Substitutions in a minibinder against a protein-tyrosine-phosphatase

The target is a protein-tyrosine-phosphatase from Leptospiraceae.

Target sequence: MQSVLFVCLGNICRSPLAQGLFEHKIESAGLAPHFDADSAGTSGWHEGEPPHSGSIAVARKYGISIEKQRSRPVHAKDGEIFDFIIAMDASNRDSLLHEFRFPKEKIHLMRDFSLAPNAKKGLAVPDPWGKTGEAFETVYAILDEAIGGFIAFLREQRKG

Starting binder sequence: MIHHLNWLKMTDEELEEYMSNAPFRDYLEFAWKVFDWIEEKGTKEQEERFLRIFRKARKNRAAR

In silico complex, binder last:
């Protein structure tokens, strides 16, 4: 049993969608008994709020329900609890490293797992905050592909 | 989820068993609430005790 934490700034747009996509994909793949997941924000600005309506809408469009999630700040003990801590961008990663002082080896950028032909290290999942529904569709597509790559990595790790 | 203040009345074995076997969400929220209580009101002895048991439970969960 391994645990995964998805992290963005506010825990309302990107990381709730990443959590929902991951949970959906591991359930479909028969991997759900092996992984637990959560999401959190590097800030507490939206603590207790549901995901952004744009993220809820795009997830629902693809058969994924995230509306029961509630935003929470990263807790100091998350660095001990979670095996994988997946940041949506470099700013999130830098906060986890320097503000929260989590172990470097547990922290990863979401898109570093991408297997797309144009994949590069260091790419961000763009923040759709304050933008139209097209921005949320773009975030979904990026996460769908990158989480697919992350699950492929997890399967290879389990083989030994 | 059991109420987090119950941790004050539980034995080490009861705490370890609960945290090792609880559903992930219940385990996570229980641990956070106990750590938050300890930070605000707990003694160093209580913190050391809970940390030791928590880390033992985490190892048990990872091994499953």
């Amino acid at each position: 049993m391994q645990s995964v934490l998805f992290v963005c700034l506010g825990n309302i747009c990107r990381s709730p969608l990443a959590q929902g996509l991951f949970e959906h994909k591991i359930e479909s793949a028969g991997l759900a008994p092996h992984f637990d997941a959560d999401s959190a924000g590097t800030s507490g600005w939206h603590e207790g709020e549901p995901p952004h309506s744009g993220s809820i809408a795009v997830a629902r469009k693809y058969g994924i329900s995230i509306e029961k999630q509630r935003s929470r700040p990263v807790h100091a003990k998350d660095g001990e609890i979670f095996d994988f801590i997946i940041a949506m961008d470099a700013s999130n990663r830098d906060s986890l490293l320097h503000e929260f002082r989590f172990p470097k080896e547990k922290i990863h950028l979401m898109r570093d797992f991408s297997l797309a032909p144009n994949a590069k290290k260091g790419l961000a999942v763009p923040d759709p905050w304050g933008k139209t529904g097209e921005a949320f569709e773009t975030v979904y597509a990026i996460l769908d592909e990158a989480i697919g790559g992350f699950i492929a990595f997890l399967r290879e790790q389990r083989k030994g | 989820m059991i109420h987090h203040l119950n941790w004050l009345k539980m034995t080490d074995e009861e705490l370890e068993e609960y945290m090792s076997n609880a559903p992930f969400r219940d385990y996570l929220e229980f641990a956070w609430k106990v750590f938050d209580w300890i930070e605000e009101k707990g003694t160093k002895e209580q913190e050391e005790r809970f940390l030791r048991i928590f880390r033992k439970a985490r190892k048990n969960r990872a091994a499953r």

Every structure and outcome here is computed, and none has been checked by experiment.

1. Problem: What does P23G, in a binder loop, do to the starting design? Solution: Predicted affinity is essentially unchanged, so the starting design remains the best design so far. Neither proline nor glycine makes lasting contact with the target, and the extra backbone freedom of glycine seems to matter little here.

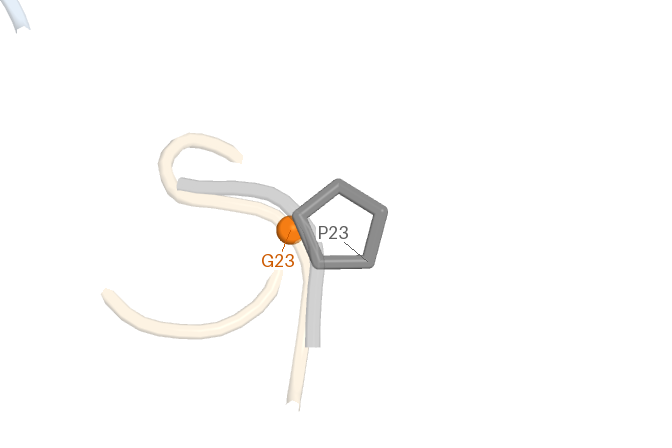
Close-up of P23G, with the old side chain gray and the new one orange; target residues, blue in close-ups, are too distant to be drawn. Each close-up shows one of several predicted models, with close polar atoms joined by dashes; the discussion ignores those that don't recur across predictions.

2. Problem: How does F35W, a larger aromatic ring in binder helix 3, affect binding? Solution: The mutant is predicted to bind about as tightly and is not kept. Both rings rest against target Lys77, so the larger one finds no new partner. Elsewhere, binder Arg58 stops packing against target Glu80.

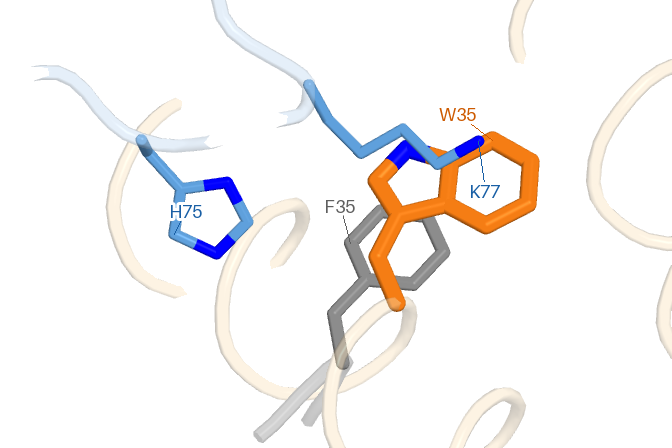
F35W beside target His75 and Lys77.

3. Problem: What follows from F24K/R61F, in binder helices 3 and 4? Solution: The pair is expected to reduce affinity greatly and is dropped. Binder Phe24 lies against target Ser3, Asp36 and Phe82, whereas binder Arg61 only grazes target Met1 and Asp36. The mutant cannot be placed reliably on the target. Trading a packed ring for a charge is a plausible cause, but the two substitutions are not separated here.

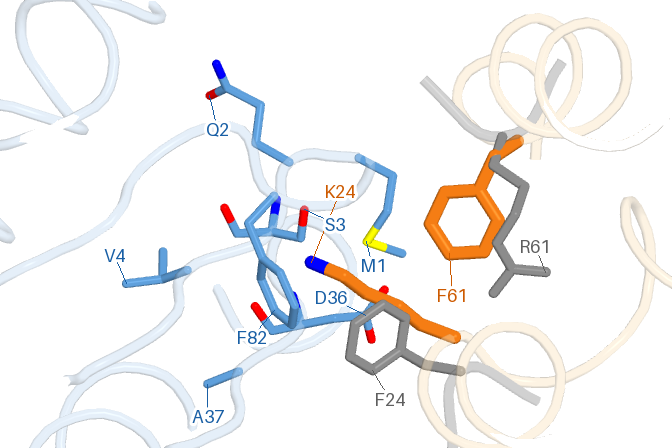
F24K/R61F laid onto the earlier design's pose, near target Met1, Ser3, Asp36 and Phe82.

4. Problem: What happens with F24I alone? Solution: Binding is predicted to be far weaker, and the binder keeps Phe24. No dependable bound arrangement emerges with isoleucine. Hydrophobicity alone therefore seems insufficient: a branched side chain probably cannot reproduce the fit of a flat ring against target Ser3, Asp36 and Phe82.

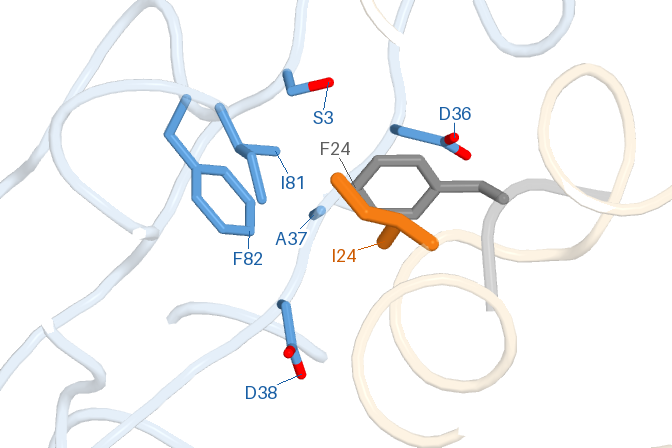
F24I among target Ser3, Asp36, Ile81 and Phe82.

5. Problem: What is the effect of N6K, which adds a positive charge to binder helix 1? Solution: It is expected to leave affinity about the same and is not carried forward. Neither asparagine nor lysine engages the target consistently, so the new charge apparently has no partner there.

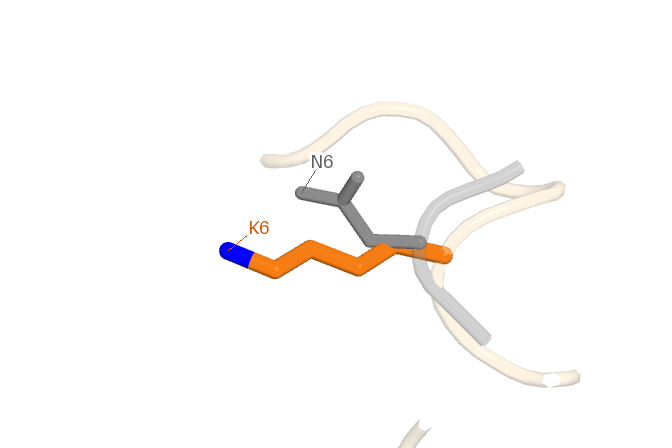
N6K, with no target residue near enough to be drawn.

6. Problem: How does the binder respond to F24R in helix 3? Solution: The mutant is predicted to bind much more weakly and is discarded. Its position on the target is uncertain. Arginine has a flat end group, but it is charged and flexible, and probably a poor replacement for a nonpolar ring beside target Phe82, even with the acidic target Asp36 nearby.

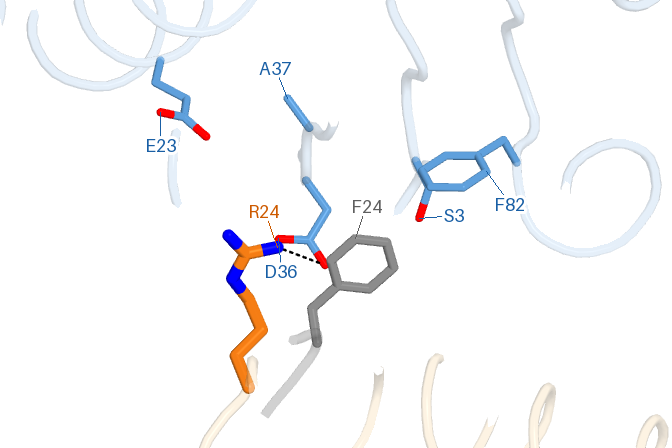
F24R with target Ser3, Glu23, Asp36 and Phe82.

7. Problem: What does R58W do in binder helix 4? Solution: A large reduction in affinity is expected, so the substitution is rejected. Binder Arg58 packs against target Glu80 and hydrogen bonds to its backbone, while lying near the like charge of target Lys106. Tryptophan removes that charge, yet the mutant has no reliable placement. The rigid double ring may be too bulky for this spot.

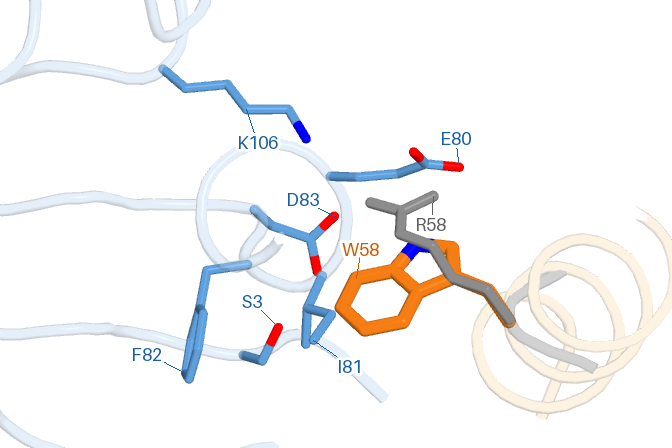
R58W laid onto the earlier design's pose, near target Glu80, Ile81 and Lys106.

8. Problem: What comes of R25F, exchanging a charge for a ring in binder helix 3? Solution: Predicted affinity hardly moves, and the binder keeps Arg25. Arginine forms a salt bridge with target Asp38 but sits near the positive target Arg72, while phenylalanine simply packs against Asp38. Losing an attraction and a repulsion together may roughly balance. Binder Arg61 also gains a backbone hydrogen bond with target Met1, while binder Leu28 and Arg58 lose packing against target Ile81 and Glu80, respectively.

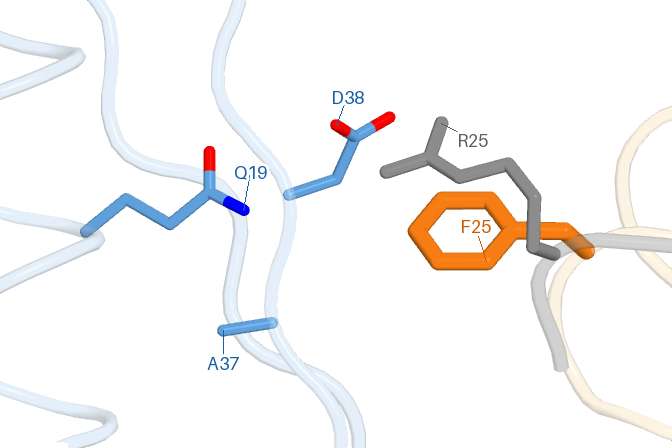
R25F beside target Gln19, Ala37 and Asp38.

9. Problem: How does W32N in binder helix 3 fare? Solution: This mutant is predicted to bind more weakly and is set aside. Binder Trp32 lies against target Arg72 and His75 and hydrogen bonds to target Asp78. With asparagine the bound arrangement is uncertain, perhaps because a small polar side chain offers too little nonpolar surface.

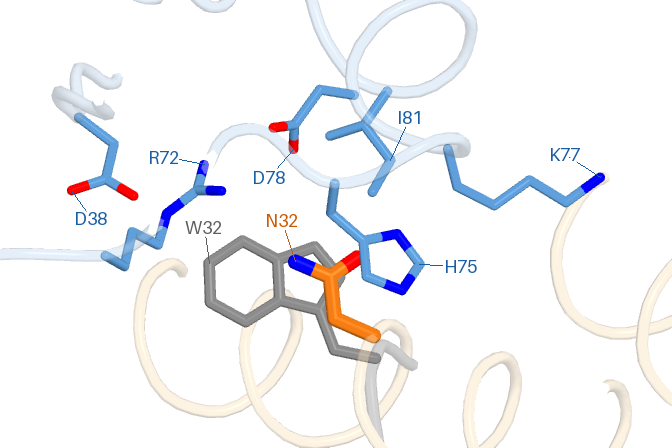
W32N with target Arg72, His75 and Asp78.

10. Problem: What is the result of F24H/F54L, in binder helices 3 and 4? Solution: Together they are expected to reduce affinity sharply, and neither is kept. Binder Phe54 ordinarily packs against target Glu80 and Ile81, so two interface rings change at once, and the mutant cannot be positioned with confidence. A poor fit for the more polar histidine would agree with the other substitutions at position 24, but leucine may contribute too.

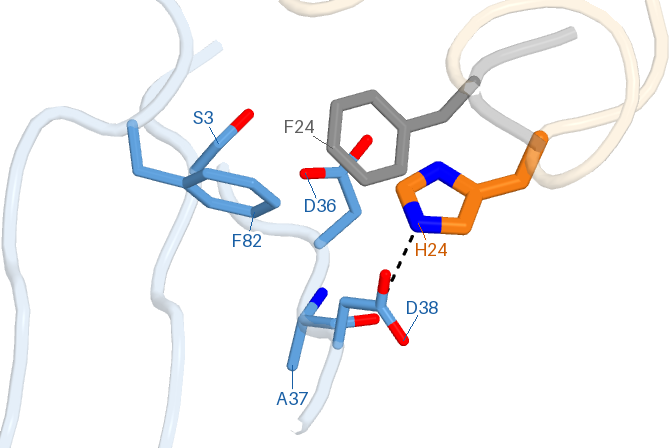
F24H near target Ser3, Asp36 and Phe82.

11. Problem: What is the result of A62S/R64Q, in binder helix 4 and the loop after it? Solution: The pair is expected to enhance affinity, and this mutant becomes the best design so far. Binder Ala62 and Arg64 only brush target Met1, whereas Ser62 and Gln64 each form a backbone-to-backbone hydrogen bond with it. The side chains may act indirectly, by changing how the binder's tail lies, and neither can be credited alone from this mutant.

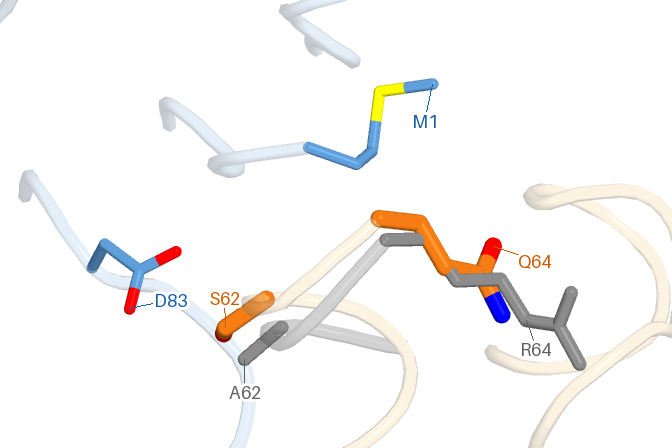
A62S/R64Q beside target Met1 and Asp83.

12. Problem: How does R55M, in binder helix 4, affect this new design? Solution: Much weaker binding is predicted, so the binder retains Arg55. Arginine makes a salt bridge with target Glu80, which the neutral methionine scarcely reaches, and binder Phe54 also loses its packing against that glutamate. The charge pair probably helps hold this part of the helix against the target.

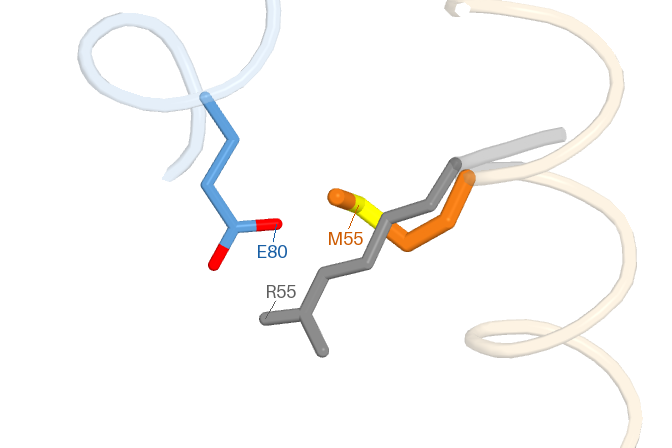
R55M next to target Glu80.

13. Problem: What happens with R58T in the same helix? Solution: The mutant is predicted to bind more tightly and is now the best design so far. Threonine gives up arginine's hydrogen bond to the target Glu80 backbone and its packing against target Ile81, and only skims Glu80. However, it removes a positive charge near target Lys106, and its small size may let the binder settle differently. Binder Phe24 and Tyr27 both gain packing against target Ile81. These changes apparently outweigh two others: binder Arg55 nears the like charge of target Lys77, and binder Ser62 loses its bond to target Met1.

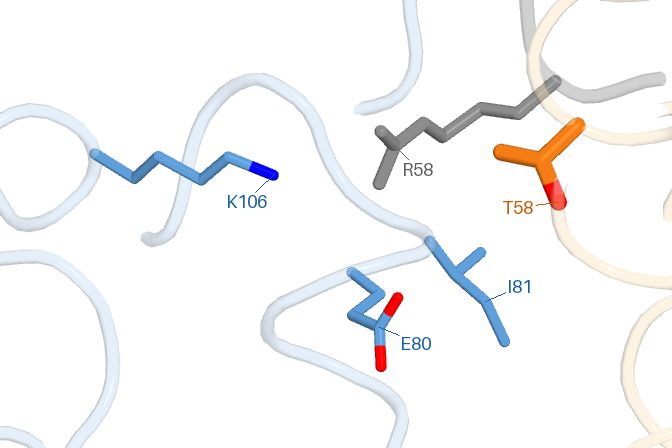
R58T with target Glu80, Ile81 and Lys106.

14. Problem: How does W32L in binder helix 3 fare? Solution: It is expected to enhance affinity greatly and joins the best design so far. Leucine still packs against target His75 but lacks tryptophan's contact with target Arg72 and hydrogen bond to target Asp78. Binder Arg25 is no longer close to target Arg72, which may ease repulsion, and binder Tyr27 leaves target Ile81. The contacts do not fully explain so large a gain, though comparison with W32N suggests that a compact nonpolar side chain suits this site.

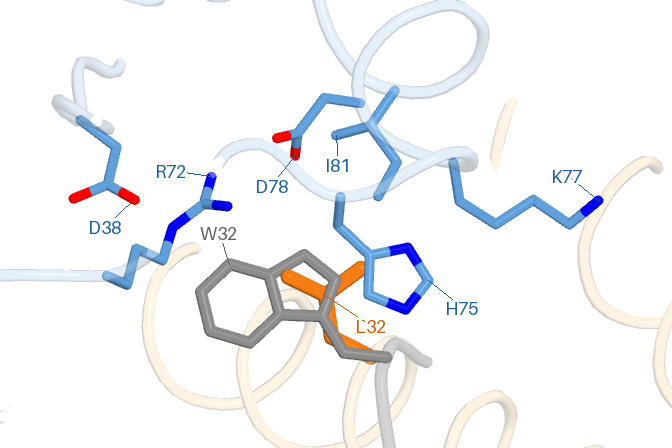
W32L among target Arg72, His75, Asp78 and Ile81.

15. Problem: What does F35P, a proline in binder helix 3, do? Solution: Affinity is expected to stay much the same, and the substitution is not adopted. Although proline often disturbs helices, here it rests against target Lys77 as phenylalanine does. Binder Leu32 gains packing against target Arg72 and a hydrogen bond from its backbone to target His75, while binder Tyr27 gains contact with target Ile81 and binder Phe24 loses it.

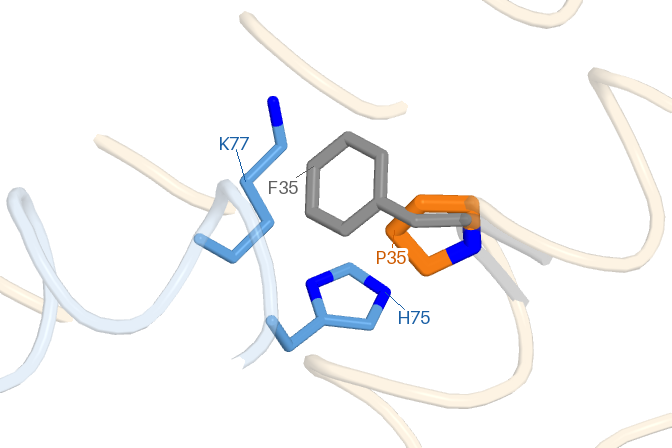
F35P beside target His75 and Lys77.

16. Problem: What follows from S62A, which restores the original residue in binder helix 4? Solution: The mutant is predicted to bind about equally well, so Ser62 stays. Either residue makes only glancing contact with target Met1. The hydroxyl appears dispensable by this stage, which suggests, without proving, that R64Q mattered more in the earlier pair.

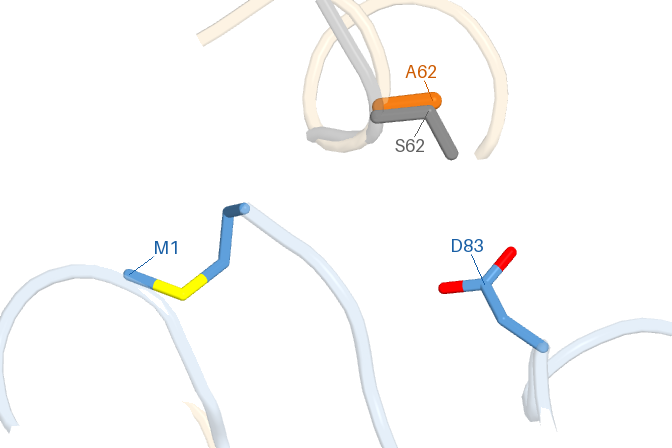
S62A near target Met1 and Asp83.

17. Problem: What about S62V at the same position? Solution: Valine is expected to reduce affinity and is not kept. Like serine it grazes target Met1, and it also brushes target Asp83. Such faint contacts explain little, although valine's branching near the backbone may fit the helix less well than serine or alanine does.

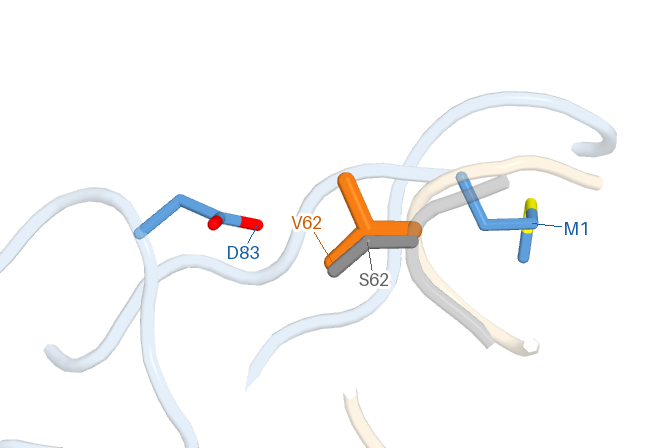
S62V near target Met1 and Asp83.

18. Problem: How does L28D/F35L, in binder helix 3, affect binding? Solution: The mutant is predicted to bind far more weakly and is dropped. Binder Leu28 nestles against target Asp38, Ile81 and Phe82, and binder Phe35 against target Lys77, but the mutant has no trustworthy placement. Aspartate would bring a negative charge beside an acid and two hydrophobic residues. Since position 35 tolerates tryptophan and proline, L28D is the likelier cause, though it is not tested alone.

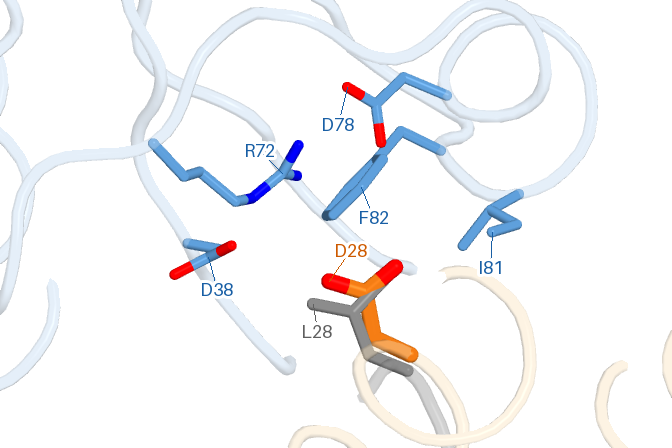
L28D laid onto the earlier design's pose, near target Asp38, Ile81 and Phe82.

19. Problem: What is the effect of F54M in binder helix 4? Solution: Weaker binding is predicted, and the binder keeps Phe54. Methionine packs against the same target residues, Glu80 and Ile81, and binder Leu32 even gains contact with the latter. The contacts do not account for the loss, but a rigid ring may fill the site better than a flexible chain.

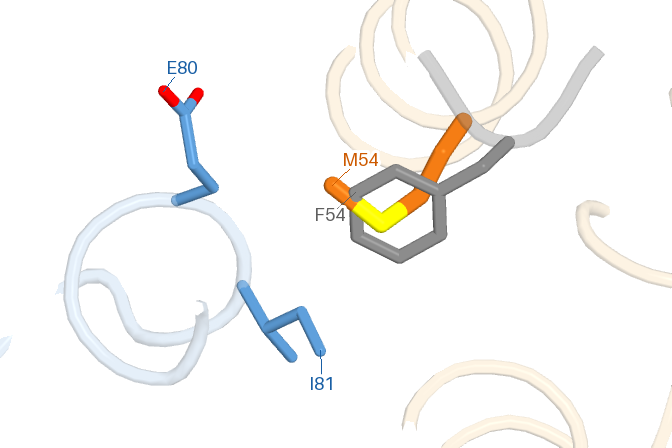
F54M against target Glu80 and Ile81.

The best design overall is mutant 14, which carries W32L/R58T/A62S/R64Q. It is predicted to bind far more tightly than the starting design, with a confidently modelled interface.

Final sequence: MIHHLNWLKMTDEELEEYMSNAPFRDYLEFALKVFDWIEEKGTKEQEERFLRIFRKATKNRSAQ

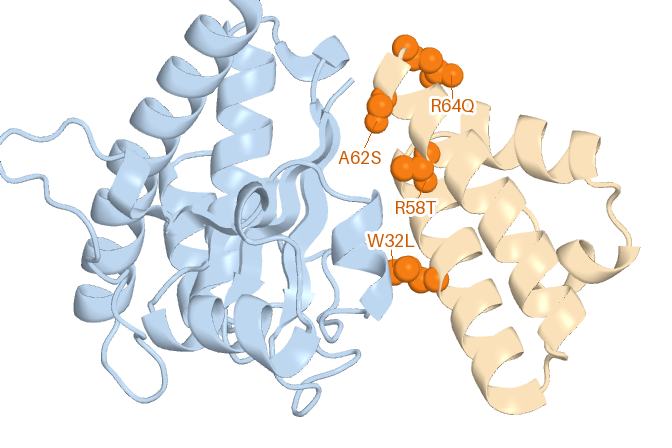
The whole final complex, with the target pale blue, the binder pale orange and the side chains that differ from the start as orange spheres.

The predictions favor a hydrophobic core of binder Phe24, Leu28 and Phe54 over the target patch around Ile81 and Phe82, with phenylalanine preferred at 24 and 54. Around it, they favor a compact nonpolar residue at binder position 32 against target His75, arginine at 55 paired with target Glu80, and a small neutral residue at 58. Binder Gln64 hydrogen bonds through its backbone to target Met1, and binder Asp36, which is never varied, hydrogen bonds to target His75.

Binder positions 6, 23, 25 and 35 tolerate the single substitutions tried, and 62 accepts serine or alanine. The predictions argue against replacing binder Phe24, removing the charge at 55, or placing asparagine at 32, methionine at 54, a bulky ring at 58, valine at 62 or, probably, an acid at 28.